# Shaping a nanobody against a bacterial DNA primase

A tyrosine is the only aromatic residue in this binding site on DNA primase from Mucilaginibacter. It follows a serine and a glycine at the end of a helix, and from there the chain runs through a hydrophobic loop into a polar strand. The binder is a 122-residue nanobody. All structures and changes in binding described here are predictions, and none is a measurement.

Target sequence: MSSINTNVSSVQINADLVKIVSGYVLLQESRNVLKGNCPFHQDNAASFMVAPAKNIFKCFGCGKEGGPVEFMVLIKNRNITKIQ

Starting nanobody: QVQLQESGGGLVQAGGSLRLSCAASGNIFIILNYGWYRQAPGKERELVAGIGSLGGQYYADSVKGRFTISRDNAKNTVYLQMNSLKPEDTAVYYCAVLAFLTGRGGLVRMYWGQGTQVTVSS

Structure prediction before any mutation:
């Protein structure tokens, strides 16, 4: 349990979500948020959003949301390595 | 302030090649994503290729296998190698960067170039 979470947990507490997400999602500016195609479901509607000021993401297609920890857990559990 | 300078566009015959470059300058702390977009007359701007902060590459289906995106982080420059060009590739090509600026309190912004014309004759 603890060894699996060490790399993810130790990174996430003060991590900048935008910097992390930009490795997996091509983000575009839209008003006060950044948007792109969700890496967690098949998305062609740019339903994945990052609010940089709040350090959170939310996908309005699949409903997944959270901060840096939750994002990296989803990435790792789904073995996502390609950019969307 | 960020300035994007595109270059490498021009007139080329079908089957030919062009290499676009986009150099970003200004008070940039870090560039996260680069993108190349294009807009043909009467059409919406479309994402052609992108490259993320970990080097992952995205291509629109219409250009896969023909276009290659790359970035040089030391020069804050993105490239688009365009091979096997078709008349359908004729458009104004724009580079875009998603970046943090020095002294902006962590605010991330997207910046766009002026565009460079690519014309592919049959």
């Amino acid at each position: 349990m603890s060894s699996i979470n060490t790399n993810v947990s130790s990174v996430q507490i003060n991590a900048d979500l935008v910097k992390i997400v930009s490795g997996y999602v091509l983000l575009q500016e839209s008003r006060n948020v950044l948007k792109g195609n969700c890496p967690f479901h098949q998305d062609n509607a740019a339903s994945f959003m990052v609010a940089p000021a709040k350090n959170i993401f939310k996908c309005f297609g699949c409903g997944k949301e959270g901060g840096p920890v939750e994002f990296m857990v989803l990435i790792k559990n789904r073995n996502i390595t390609k950019i969307q | 302030q960020v300035q994007l300078q595109e270059s490498g566009g021009g007139l080329v015959q079908a089957g030919g090649s062009l290499r676009l470059s986009c150099a970003a300058s200004g008070n940039i702390f870090i560039i996260l994503n680069y993108g190349w977009y294009r807009q043909a007359p009467g059409k919406e701007r479309e994402l052609v290729a992108g490259i993320g902060s970990l080097g992952g590459q995205y291509y629109a289906d219409s250009v896969k296998g023909r276009f290659t995106i790359s970035r040089d982080n030391a020069k804050n420059t993105v490239y688009l190698q365009m091979n096997s060009l078709k008349p359908e590739d004729t458009a104004v090509y724009y580079c875009a960067v998603l970046a943090f600026l020095t002294g902006r309190g962590g605010l991330v912004r997207m910046y766009w170039g002026q565009g460079t014309q690519v014309t592919v004759s049959s």

Residues are numbered sequentially along each chain, with no antibody numbering scheme. At the start, the nanobody's CDR1 and CDR2 loops meet the target's helix and loop, while CDR3 reaches the strand and a hydrophobic patch. Every swap is in the nanobody, and a variant replaces the running best only if it ranks higher.

1. What does M110E do in CDR3? It ranks lower. Met110 packs against the target's Gln28 and hydrogen-bonds through its backbone to Glu29, whereas the glutamate variant has no reliable modelled pose. Placing a negative charge beside Glu29 probably brings repulsion.

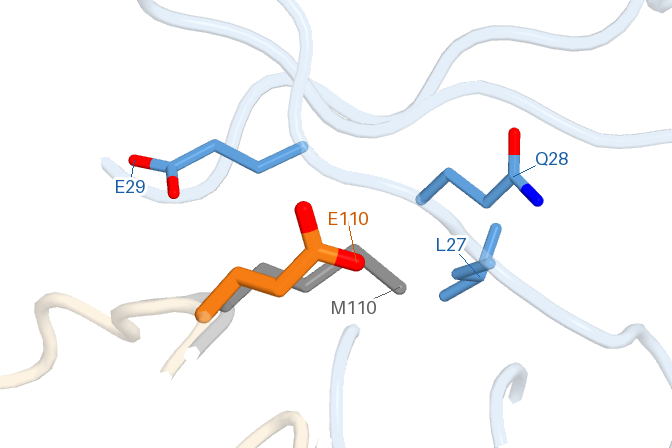
M110E is shown by the target's Leu27, Gln28 and Glu29, with the old side chain gray, the new one orange and target residues blue. These views use one predicted model apiece and draw its polar contacts as dashes; the text follows the consensus of the predictions, so the two can differ.

2. How does V108I, also in CDR3, compare? The ranking is essentially unchanged, so valine stays. Both side chains rest on the target's Val18, Leu34 and Pro52. This hydrophobic patch seems to accept the extra carbon without rewarding it.

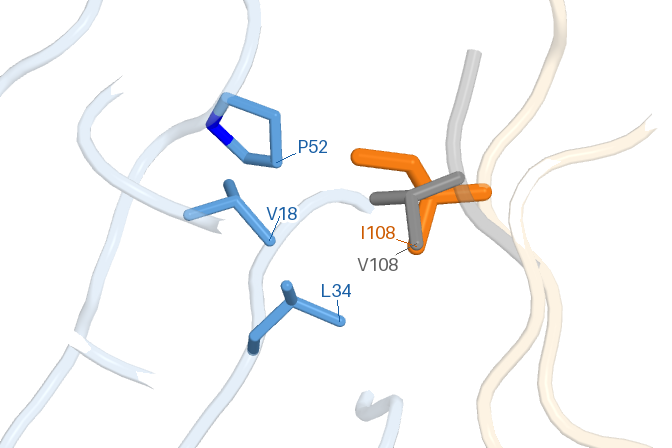
V108I is shown with the target's Val18, Leu34 and Pro52.

3. What about L54H in CDR2? The swap is computed to be unfavorable. Leu54 lies against the target's Gly23 and Tyr24, and with histidine the complex cannot be placed with confidence. A rigid, polar ring may fit the helix end less well.

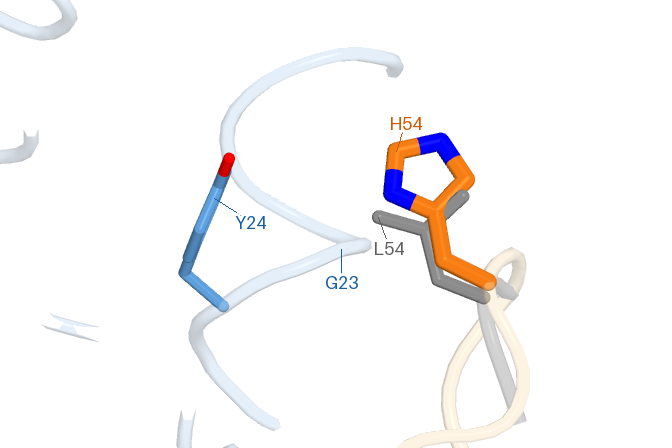
L54H appears beside the target's Gly23 and Tyr24.

4. What happens when Y34F removes a hydroxyl from CDR1? The variant ranks lower and has no dependable pose. The nanobody's Tyr34 only grazes the target's Leu26, so its contacts do not explain the loss.

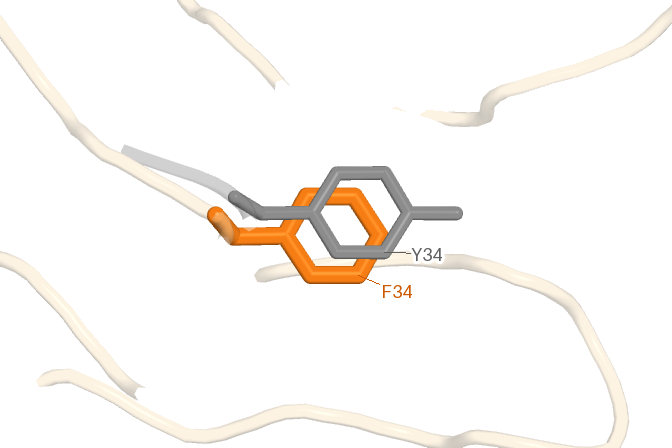
Y34F is shown with no target residue near enough to draw.

5. How does L32I, an isomer swap in CDR1, fare? It is computed to be unfavorable. Leu32 packs against Lys19 and Ser22 on the target's helix, but the isoleucine variant's pose is uncertain. Branching next to the backbone may be awkward here.

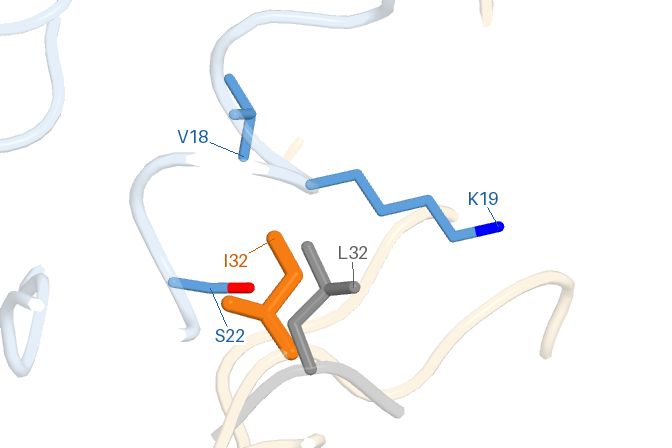
L32I, laid onto the earlier design's pose, is shown with the target's Val18, Lys19 and Ser22.

6. What does M110Q bring to CDR3? It ranks higher and becomes the running best. Gln110 keeps methionine's packing on the target's Gln28 and its backbone hydrogen bond to Glu29. It also packs against Glu29 and adds a hydrogen bond to that residue's backbone. Glutamine is shaped like glutamate, but its neutral amide can donate hydrogen bonds, which likely explains their different outcomes.

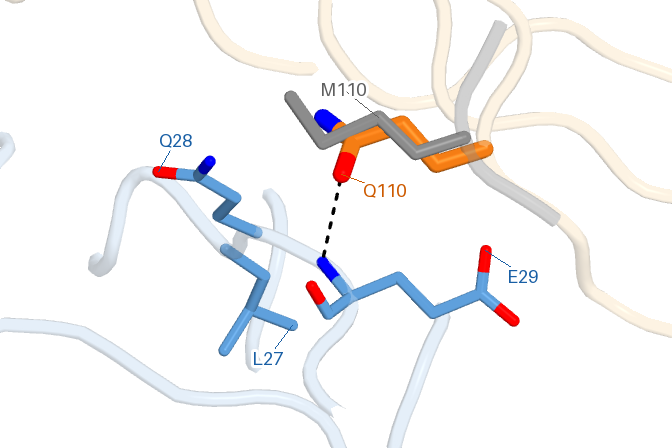
M110Q sits by the target's Leu27, Gln28 and Glu29.

7. How do Q57L in CDR2 and G105P in CDR3 work together? The pair ranks lower, with no trustworthy pose. Gln57 only brushes the target's Ile83, and Gly105 has no lasting target contact. Proline could distort the loop, but neither swap can be singled out.

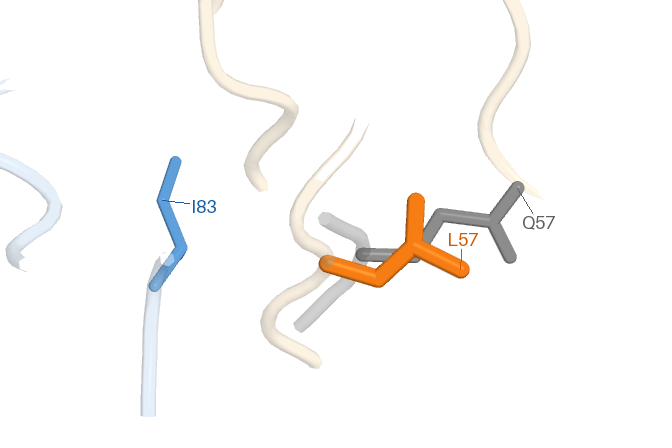
Q57L is shown with the target's Ile83.

8. What comes of pairing I51K and G56V in CDR2? The combination is computed to be unfavorable. Beforehand, Ile51 skims the target's Leu26 and Gly56 skims Ile83; afterward, the pose is uncertain. Lysine might disturb the nanobody's own packing, though either swap could be responsible.

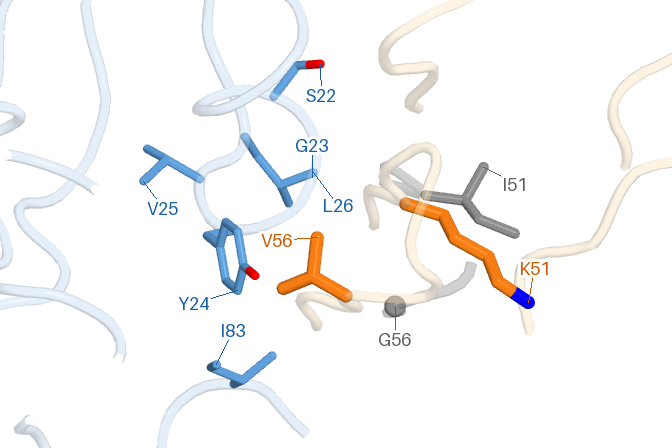
G56V and I51K appear with the target's Ser22, Gly23, Tyr24, Val25, Leu26 and Ile83.

9. What does L54Y do opposite the target's tyrosine? It ranks lower. Tyr54 packs on the target's Gly23 and Tyr24 just as leucine does, so the contacts offer no clear cause. Together with histidine, it suggests that rings suit this position poorly.

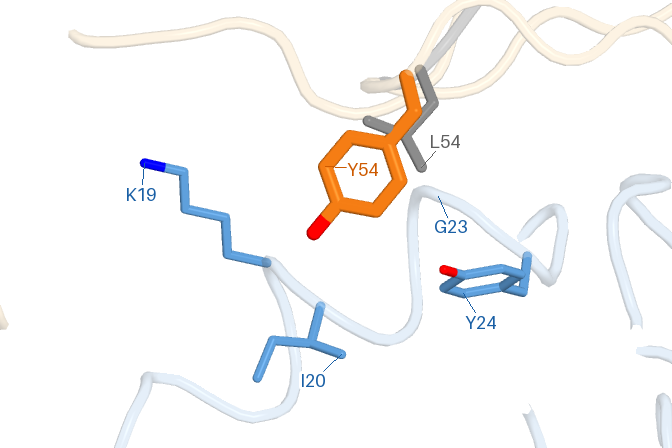
L54Y is shown with the target's Lys19, Ile20, Gly23 and Tyr24.

10. What if N33S in CDR1 is combined with G56I? This variant ranks below the running best. Ile56 packs against the target's Tyr24, which glycine did not. However, Ser33 only grazes Leu26 and Leu27 where Asn33 packed on Leu26, and the nanobody's Ser53 loses its packing on the target's Ser22.

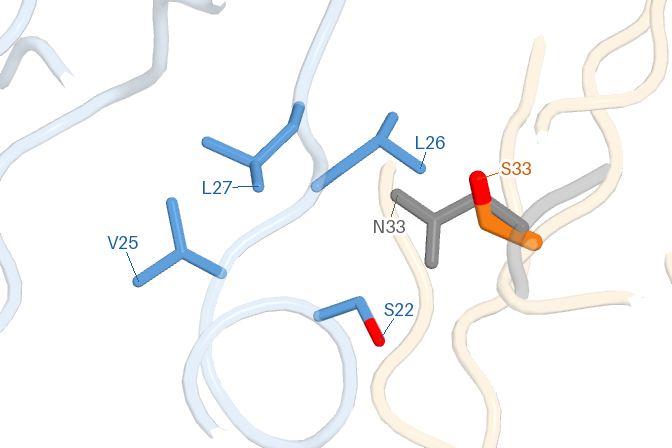
N33S is shown with the target's Ser22, Val25, Leu26 and Leu27.

11. And N33S by itself? It ranks far lower, with no reliable pose. Serine is probably too short to replace asparagine against the target's Leu26. The milder loss in the previous variant suggests that Ile56 partly compensated.

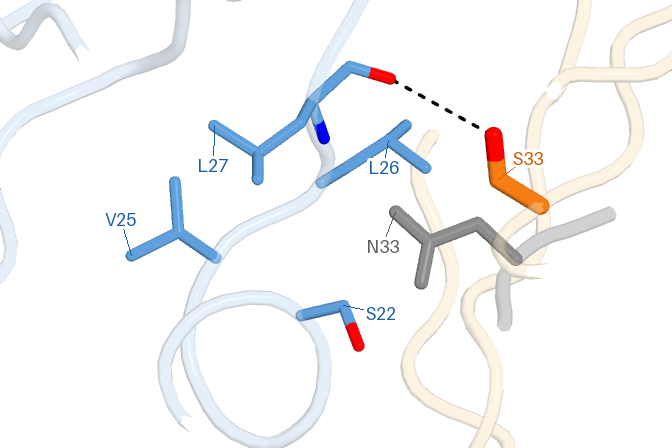
N33S alone appears with the target's Ser22, Val25, Leu26 and Leu27.

12. How does N33L do at the same position? It is computed to be strongly unfavorable, and the pose is again uncertain. Leucine is close to asparagine in size and might seem a natural partner for the target's Leu26. With both serine and leucine faring badly, the position appears to need asparagine's reach and its polar amide together.

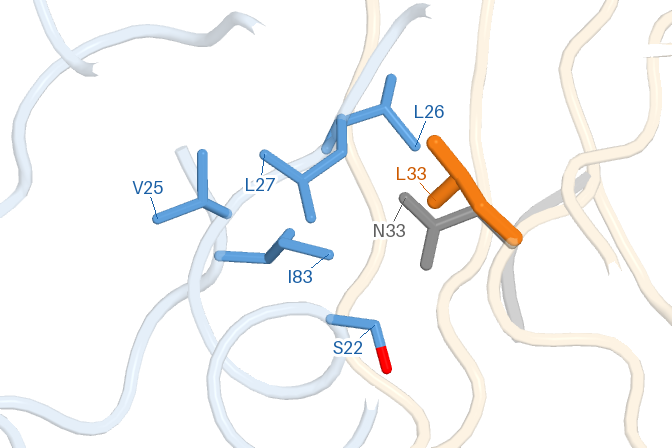
L32's neighbor swap N33L, laid onto the earlier design's pose, is shown with the target's Ser22, Val25, Leu26, Leu27 and Ile83.

13. What is the effect of L54K? It ranks about level, and leucine is kept. Lys54 preserves the packing on the target's Gly23 and Tyr24 and adds a hydrogen bond to Tyr24, for no net gain. Its flexible carbon chain can apparently stand in for leucine in a way the rings cannot.

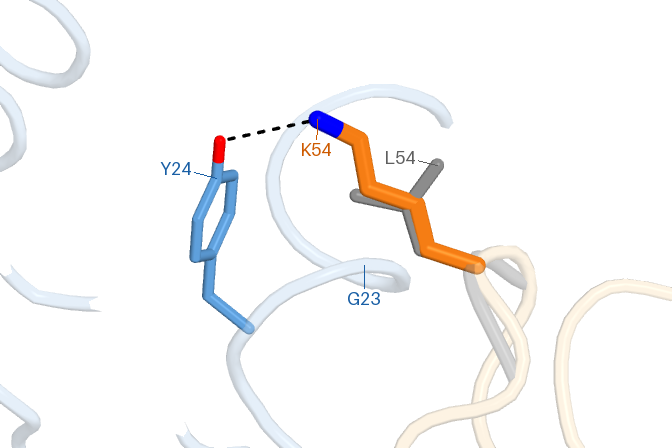
L54K lies beside the target's Gly23 and Tyr24.

14. Where does G56Y land? It ranks far lower. Gly56 hardly contacts the target's Ile83, and the tyrosine variant has no dependable pose. The large ring may need more room than this part of CDR2 offers.

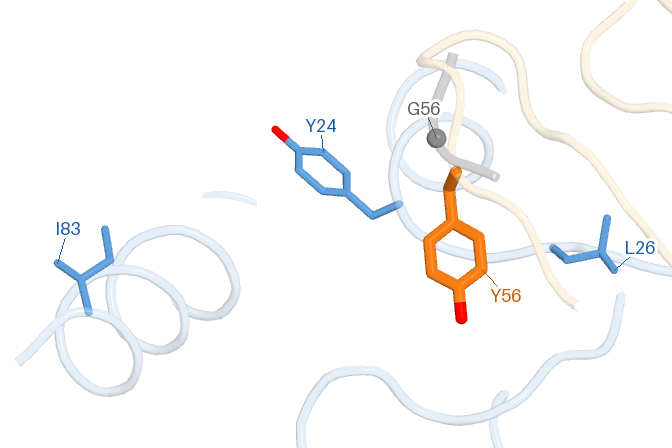
G56Y is shown with the target's Tyr24, Leu26 and Ile83.

15. What does S53I change in CDR2? The swap is computed to be unfavorable. Ile53 keeps the backbone-to-backbone hydrogen bond with the target's Ser22 and packs on Lys19 and Ser22, but it loses serine's other hydrogen bonds, to Ser22 and the Gly23 backbone. The nanobody's Val108 also slips off the target's Pro52. The added packing seems a poor trade for the hydroxyl.

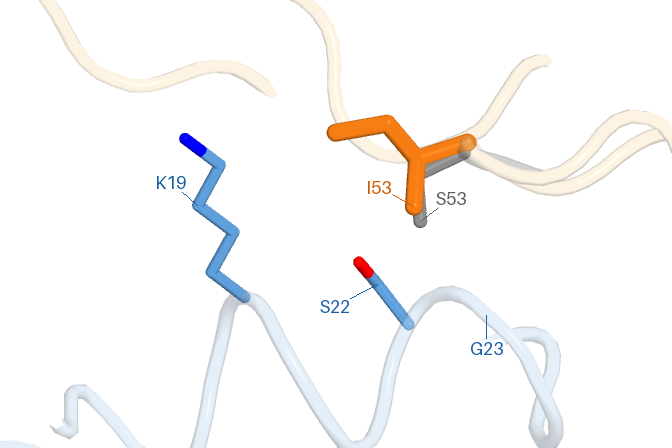
S53I appears with the target's Lys19, Ser22 and Gly23.

16. What about G52T, one position earlier? It ranks far higher and becomes the running best. The nanobody's Gly52 only brushes the target's Ser22 and Ile83, whereas Thr52 packs on Gly23 and Val25 and hydrogen-bonds to the Gly23 backbone. Neighboring Ser53 trades its packing on Ser22 for a hydrogen bond to that residue's backbone, while Gln110 loses its packing on the target's Gln28. Threonine plausibly fills a gap while satisfying exposed backbone at the helix end.

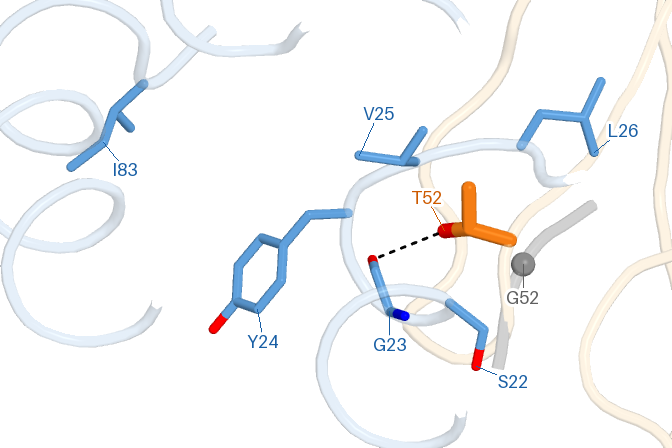
G52T is shown with the target's Ser22, Gly23, Tyr24, Val25, Leu26 and Ile83.

17. How does G56I fare alongside L107M in CDR3? The pair is computed to be favorable, and both swaps carry forward. Position 56 goes from no lasting contact to packing on the target's Tyr24, while position 107 has no stable target contact before or after. The nanobody's Tyr58 gains a hydrogen bond to the Tyr24 backbone, and Gln110 regains its packing on Gln28. The contacts point toward Ile56, but the two swaps are not tested separately.

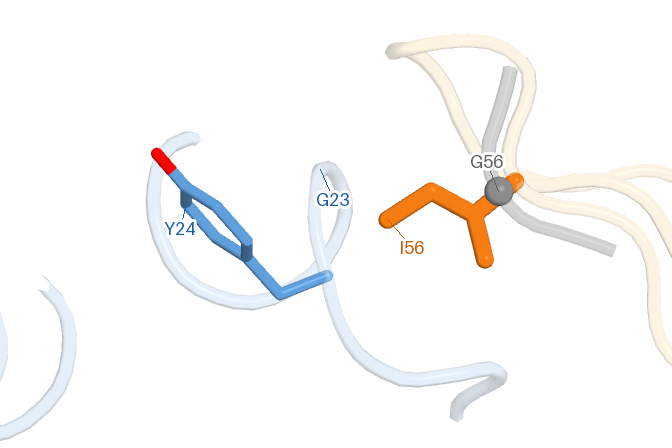
G56I sits by the target's Gly23 and Tyr24.

18. What does L32Q do against the helix? The ranking barely moves, so leucine stays. Gln32 keeps the packing on the target's Lys19 and Ser22 and adds a hydrogen bond to Ser22, while the nanobody's Phe100 gains contact with the target's Asp16. Like leucine and unlike isoleucine, glutamine is unbranched next to the backbone, which may be why it fits.

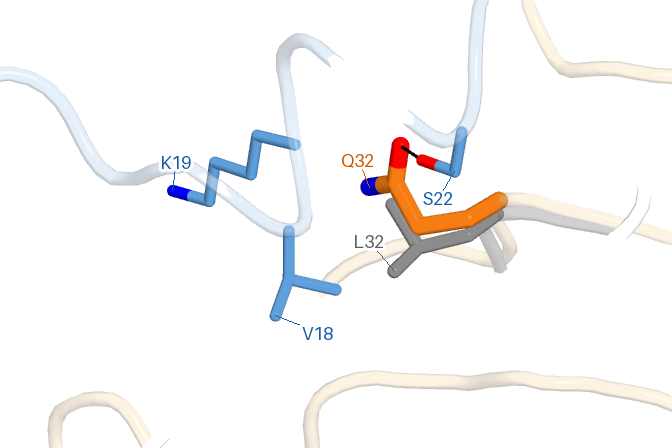
L32Q is shown with the target's Val18, Lys19 and Ser22.

The best design overall is variant 17, carrying G52T, G56I, L107M and M110Q. It ranks far higher than the start, and its interface is predicted with confidence.

Final nanobody: QVQLQESGGGLVQAGGSLRLSCAASGNIFIILNYGWYRQAPGKERELVAGITSLGIQYYADSVKGRFTISRDNAKNTVYLQMNSLKPEDTAVYYCAVLAFLTGRGGMVRQYWGQGTQVTVSS

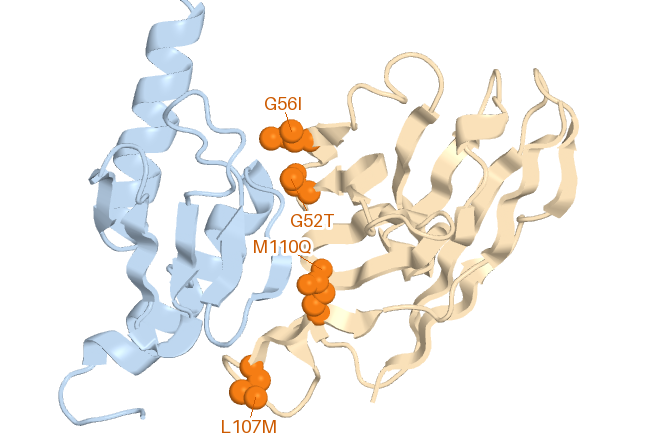
The whole final complex is shown with the target pale blue, the binder pale orange and side chains that differ from the start as orange spheres.

So what does this target want? The predictions favor polar groups that meet its exposed backbone from Ser22 to Val25. The nanobody's Thr52 and Ser53 hydrogen-bond to the helix end, Tyr58 to the Tyr24 backbone, and Asn33 to the Val25 backbone. At the target's strand, they favor a neutral amide at nanobody position 110 beside Glu29, with framework Tyr37 bonding to Gln28.

Around these bonds, the predictions favor well-fitted packing. The nanobody's Leu54 and Ile56 cover the target's Tyr24, while Asn33, Leu47 and Tyr58 surround Leu26. Leu32 rests on the helix, and Leu98, Phe100 and Val108 share the patch formed by the target's Val18, Leu27, Leu34 and Pro52. There is some latitude for glutamine at nanobody position 32, lysine at 54 and isoleucine at 108.

The changes computed to be unfavorable, and so best avoided, include glutamate at 110, rings at 54, tyrosine at 56, isoleucine at 32 or 53, and giving up Asn33 or the hydroxyl of the nanobody's Tyr34.